Student: The target is large ribosomal subunit protein uL5 from Pseudomonas aeruginosa, and the starting design is a 77-residue minibinder.

Target: MARLKEIYRKEIAPKLKEELQLANVMEVPRVTKITLNMGLGEAVGDKKIIENAVADLEKITGQKPVVTYARKSIAGFKIREGWPIGVKVTLRSDRMYEFLDRLLSISLPRVRDFRGLNAKSFDGRGNYSMGVKEQIIFPEIDYDKIDALRGLDITLTTTARTDDEGRALLRAFKFPFRN

Starting binder: GEEEPEDFSDEEMEKEGQEMLKLVRKKYGKEMSDEAKKVFEEHKKAKTYKEVREKLGIDDYDFSKLLPIAVEVMEEQ

Modelled complex:
Amino acid sequence: MARLKEIYRKEIAPKLKEELQLANVMEVPRVTKITLNMGLGEAVGDKKIIENAVADLEKITGQKPVVTYARKSIAGFKIREGWPIGVKVTLRSDRMYEFLDRLLSISLPRVRDFRGLNAKSFDGRGNYSMGVKEQIIFPEIDYDKIDALRGLDITLTTTARTDDEGRALLRAFKFPFRN
Amino acid sequence: GEEEPEDFSDEEMEKEGQEMLKLVRKKYGKEMSDEAKKVFEEHKKAKTYKEVREKLGIDDYDFSKLLPIAVEVMEEQ
């Protein structure tokens, strides 16, 4: 069982129940999935870009990602319907908690000039998004063996009903929010 | 012959680009919309995203972050 999953069940959920004044432990917010996404605007012209991005995300997560495609043409970015636009992987359960543990304990401390996460990057429904500029902050990535530096976006989807509840959940996981 | 269409028309690009910028501003704010505008205006002249990144002096992540945002706002319509 993932370390953070056990910590959530034994320590975080009871604390949040009291903090948020919830009647039932089943009402306590939780993280349901983490989605990693790499936008790849030049992928249609170079399959190697897709292959390398897939390989990077697979190393980071231990799970094979999927290629995403545009559902309609977008003239402002010169994208046509059906073109590959990125690579995505969705983590749940034990893999999600194991990734979250590594993100908080290992990867974020490696960010150059890290000044904390933006505490306001919620979507109005308690879900959180953050950016990583360079995949090399992840321990699974060997800087000497990558083809290029790539950034990615990480989205934590929660059962929180409001951004305040979502923020309380992530603070309980010890997210390093900026003051 | 040529199997690939040449490009979106200038009028089509401008109209959809301005709609995209309006939606980005509405959902993500003025700063994000201003960054997207710089990319959009330069991209009208360029053939590749690499040319755009080089002319604007922005890194791959800053550019590639805008792509999923633009796709999202346009596909939600």

Where do they meet?

Tutor: The site spans several target strands and neighboring loops, including G39 to E42 and R71 to R80, with I85, K133 and D153 also on this surface. All structures and binding outcomes here are computed, not measured. Each design makes a single swap in the best design so far and is compared with it.

Student: What does Y49F in the binder's helix 3 do?

Tutor: It is predicted to be harmless. Without the hydroxyl, the hydrogen bond to the backbone of target F77 goes. The ring still packs on target G41 and F77 and trades E42 for I79, so that bond seems dispensable.

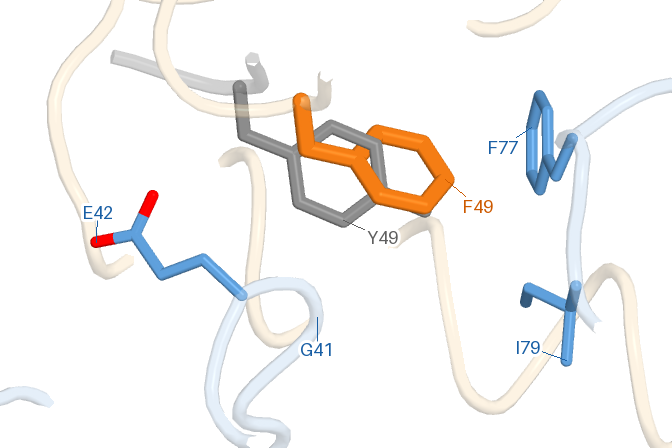
Y49F near target G41, E42, F77 and I79, with the old side chain gray, the new one orange and target residues blue. The close-ups each come from a single predicted structure, whose polar contacts are dashed; a bond that most other predictions lack is treated as absent in the text.

Student: And F8A, in the opening loop?

Tutor: Computed binding goes down, and the binder can no longer be placed with confidence. F8 lies against target S73, A75, K78 and R80. Alanine is probably too small to cover that stretch of loop.

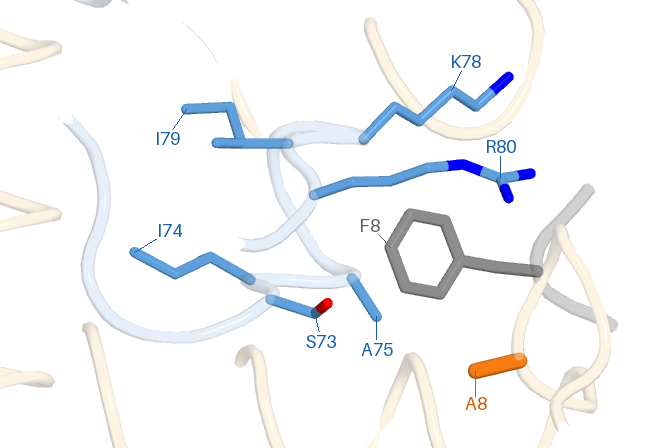
F8A with target S73, I74, A75, K78, I79 and R80.

Student: What about E16Y in helix 1?

Tutor: It is predicted to impair binding, and the pose becomes uncertain. Glutamate packs on target A75 and hydrogen-bonds to its backbone. A bulky ring may not fit that arrangement.

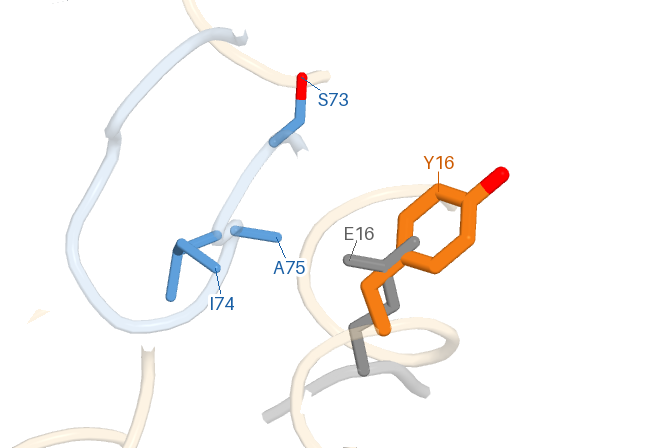
E16Y beside target S73, I74 and A75.

Student: And E16Q?

Tutor: Computed binding holds steady. Glutamine, nearly the same shape, keeps both the packing and the backbone bond at target A75. The negative charge appears unnecessary.

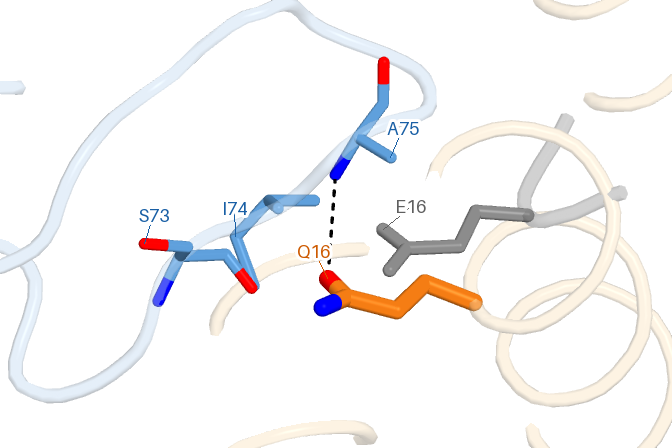
E16Q beside target S73, I74 and A75.

Student: How does V71I in helix 4 fare?

Tutor: It is computed to be neutral. Isoleucine meets target I74 and I85 just as valine does. This hydrophobic patch accepts the extra carbon without an evident reward.

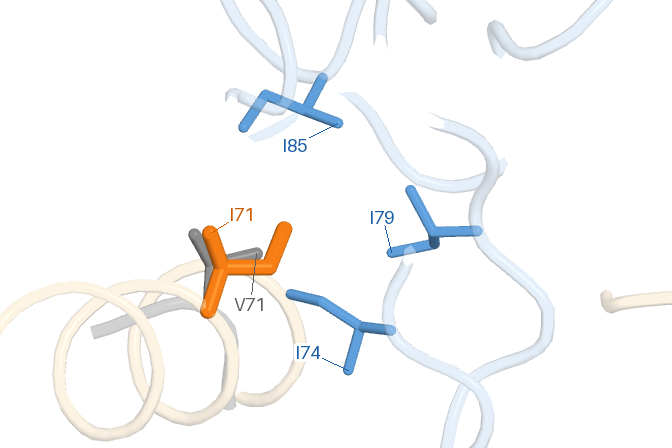
V71I with target I74, I79 and I85.

Student: What about P5Q, near the binder's N-terminus?

Tutor: Predicted binding is about the same. Both residues rest against target R80, so the contact does not seem to need proline's rigid ring.

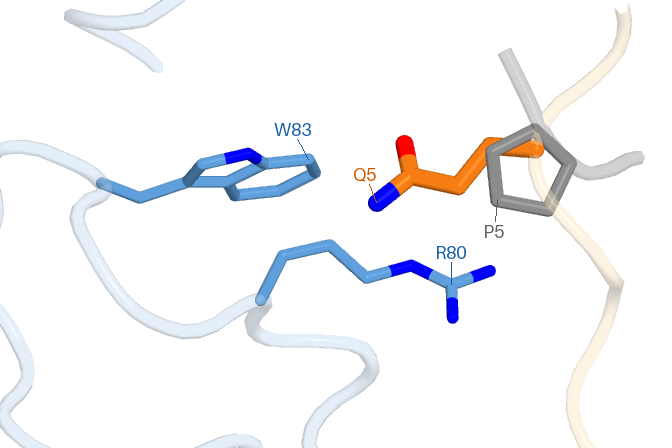
P5Q near target R80 and W83.

Student: And K65R in helix 4?

Tutor: That is predicted to be harmless. Lysine only grazes target D153, while arginine packs against it. Meanwhile binder Y61 loses its hydrogen bond to D153, and binder H43 its backbone bond to target K78, so gains and losses may cancel.

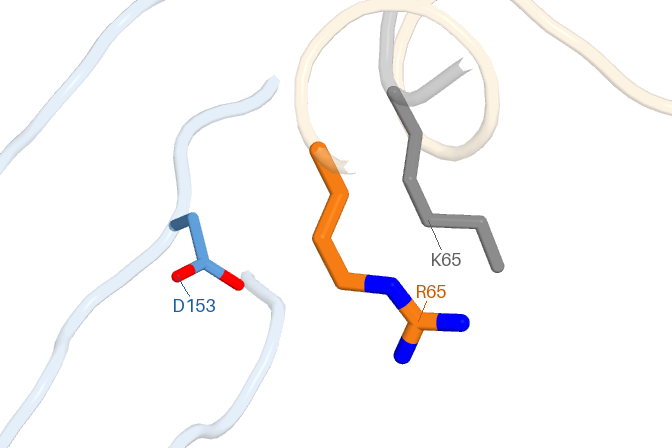
K65R beside target D153.

Student: Back at position 49, what does Y49L do?

Tutor: Computed binding hardly moves. Leucine keeps only the contact with target G41, giving up E42 and F77. Even an aromatic ring appears optional here.

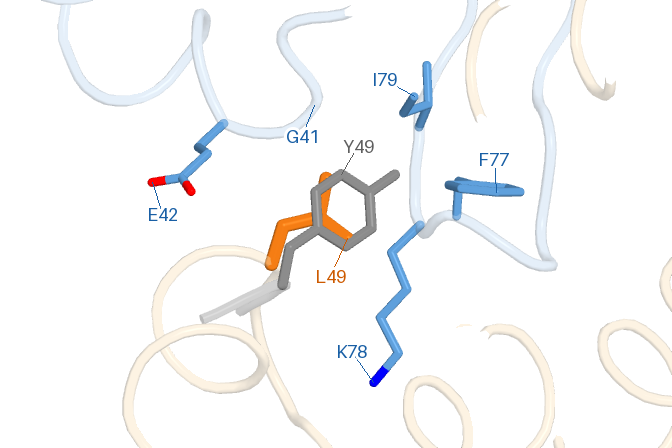
Y49L with target G41, E42, F77, K78 and I79.

Student: And R53K, also in helix 3?

Tutor: It is computed to be neutral. Arginine forms a salt bridge with target E42, whereas lysine finds no lasting partner. The bridge between binder D62 and target K133 goes too. These charge pairs may add little because water competes for them.

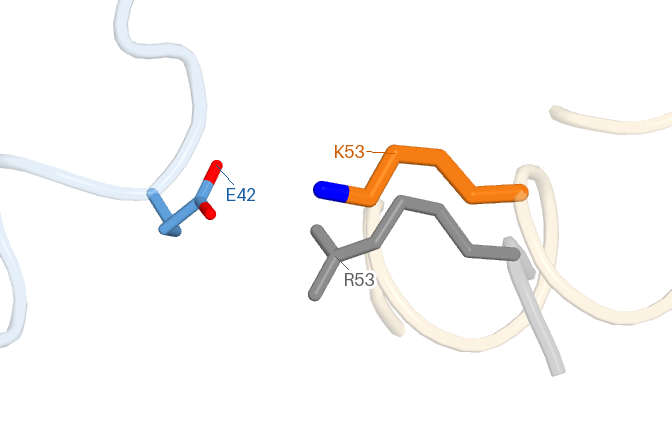
R53K near target E42.

Student: How does E16R turn out?

Tutor: It is computed to be unfavorable, with no reliable placement of the binder. Arginine is long and positive, and may be unable to reproduce glutamate's fit against target A75. Taken with tyrosine and glutamine, this suggests a need for a modest-sized hydrogen-bond acceptor. So far, the starting design remains the best.

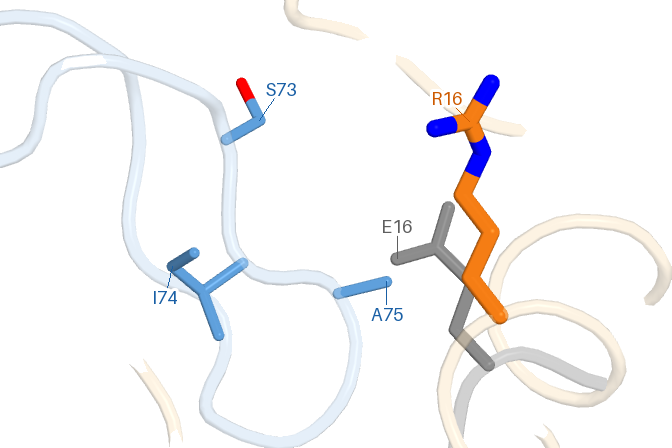
E16R beside target S73, I74 and A75.

Student: What happens with P68M in helix 4?

Tutor: Computed binding goes up by a large margin, making this the best design so far. Proline touches only target G39, while methionine keeps that contact and reaches I85. Binder Y49 also gains a hydrogen bond to the backbone of target K78. A flexible hydrophobic side chain plausibly fills the space over the strands, and removing proline may also steady the helix.

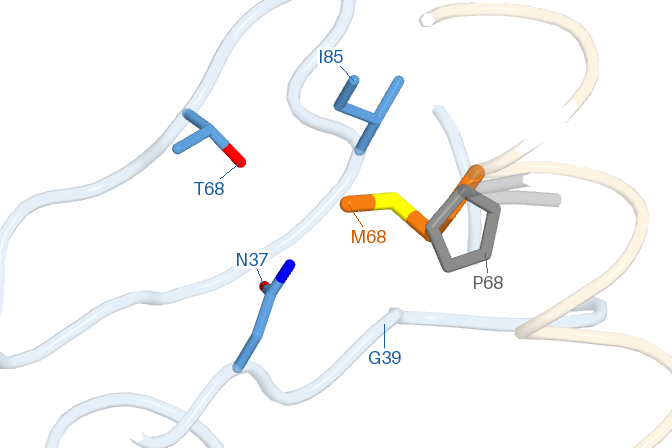
P68M with target N37, G39, T68 and I85.

Student: With M68 in place, what about H43L in helix 2?

Tutor: It is predicted to improve binding, so it is carried forward too. Leucine, like histidine, packs on target F77 and makes a backbone hydrogen bond to K78. Elsewhere, binder F63 gains contact with target F77, and binder S64 bonds to the backbone of target G39. A nonpolar neighbor may suit the F77 ring better than polar histidine does.

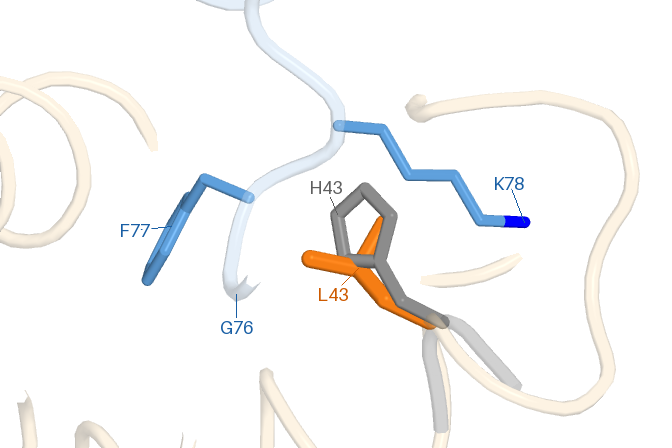
H43L with target G76, F77 and K78.

Student: On that design, what does L21F in helix 1 do?

Tutor: It is predicted to be harmful. Neither residue has a steady contact with the target, yet binder F63 and L66 both lose target F77. The larger ring may disturb the binder's own packing, though the contacts do not establish the cause.

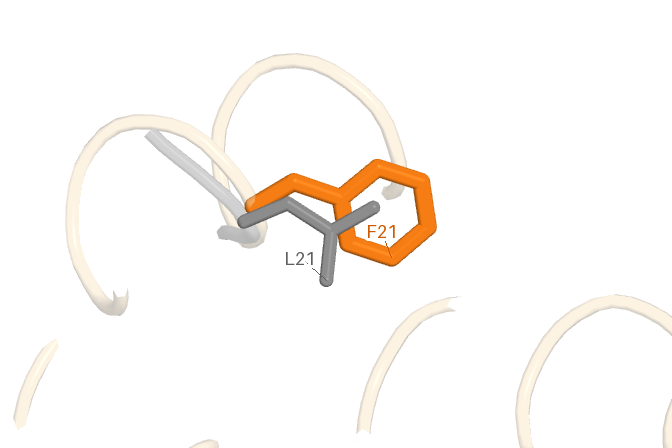
L21F, with no target residue close enough to be drawn.

Student: And F63S in helix 4?

Tutor: Computed binding goes down. Phenylalanine packs on target F77, while serine makes no lasting target contact, and neighboring binder S64 loses its bond to the backbone of target G41. A small polar residue probably leaves a gap in the hydrophobic lining around F77.

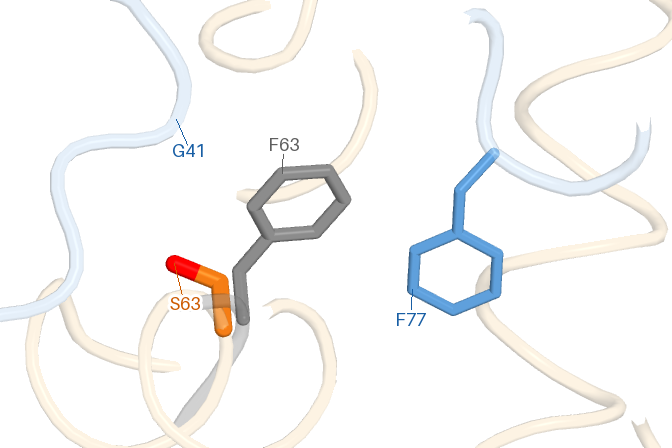
F63S near target G41 and F77.

Student: What about D62E, next door?

Tutor: It is predicted to be harmless. Either acid forms the salt bridge with target K133, whose flexible side chain can presumably accommodate the extra length.

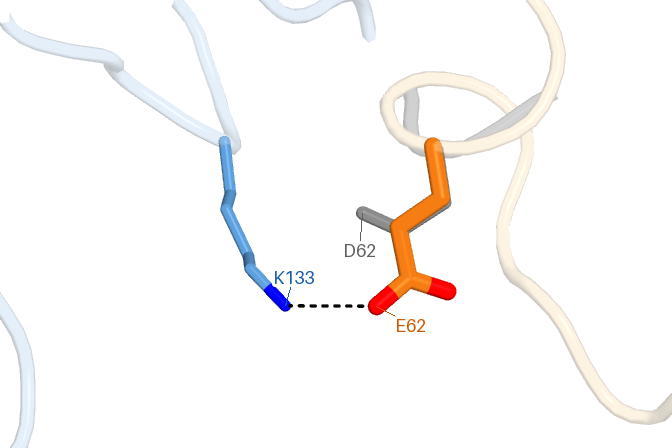
D62E beside target K133.

Student: How does M13Q in helix 1 compare?

Tutor: Computed binding stays level. Methionine packs on target K78, while glutamine only brushes A75, G76 and K78. Binder F63 and L66 lose target F77 here too, although F63 picks up target E42 and binder L67 picks up target V44. So losing those F77 contacts does not by itself decide an outcome.

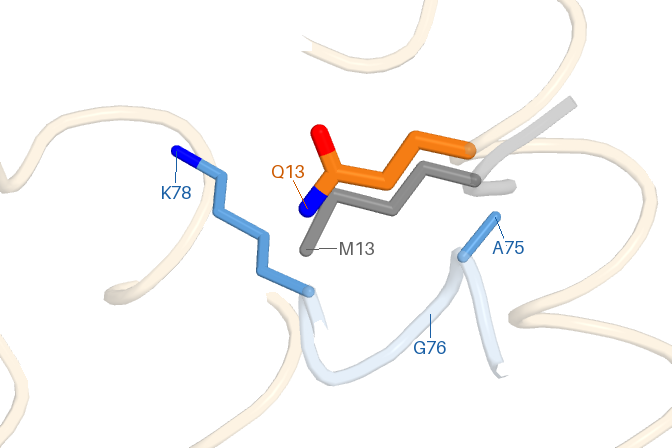
M13Q with target A75, G76 and K78.

Student: And L66M in helix 4?

Tutor: It is computed to be neutral. Methionine takes over leucine's packing on target F77, and either hydrophobic side chain seems to serve.

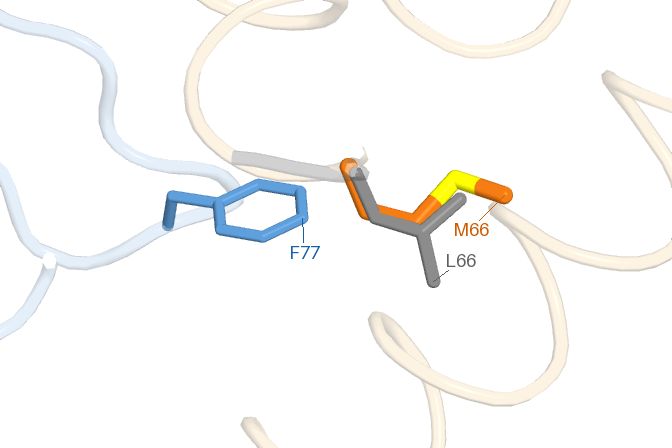
L66M beside target F77.

Student: What does Y61D, in the same helix, do?

Tutor: It is predicted to impair binding. Tyrosine lies across target K133, G151, L152 and D153 and hydrogen-bonds to D153. Aspartate retains only G151, with a bond to its backbone. Earlier designs lose the D153 bond at no computed cost, so likelier causes are the missing ring and a negative charge placed near D153.

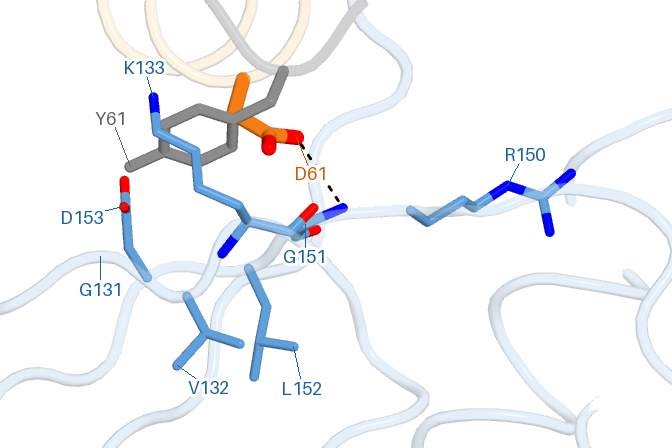
Y61D with target G131, V132, K133, R150, G151, L152 and D153.

Student: Which design is best overall?

Tutor: The one carrying P68M and H43L. It is predicted to bind far better than the start, and its interface is modelled with confidence.

Final binder: GEEEPEDFSDEEMEKEGQEMLKLVRKKYGKEMSDEAKKVFEELKKAKTYKEVREKLGIDDYDFSKLLMIAVEVMEEQ

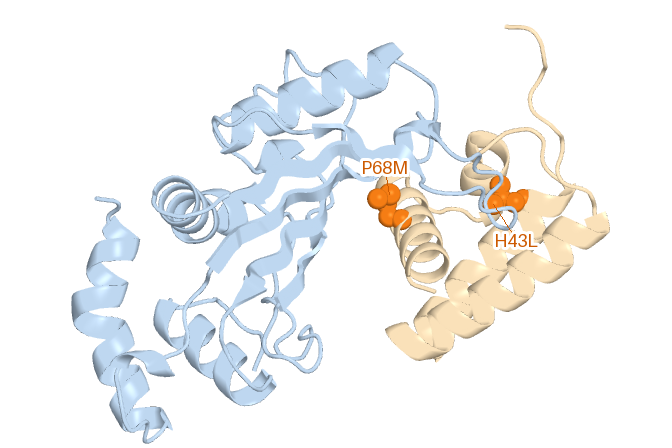
The final complex, with the target pale blue, the binder pale orange and the side chains that differ from the start as orange spheres.

Student: So what does this target want from a binder?

Tutor: The predictions favor a hydrophobic lining around target F77, supplied by binder M20, V39, L43, F63, L66, L67 and A70. Within it, they prefer leucine to histidine at 43 and phenylalanine to serine at 63. The largest gain comes from methionine in place of proline at binder 68, reaching over target G39 to I85.

They also favor keeping the binder's aromatic rings, F8 against the target loop from S73 to R80 and Y61 by target K133 and D153, along with glutamate or glutamine at binder 16 for the backbone of target A75. Binder positions 5, 13, 49, 53, 62, 65, 66 and 71 tolerate the swaps tried, without predicted gain. The changes to avoid in the binder are alanine at 8, serine at 63, aspartate at 61, tyrosine or arginine at 16, and phenylalanine at 21, even though that position makes no steady contact with the target.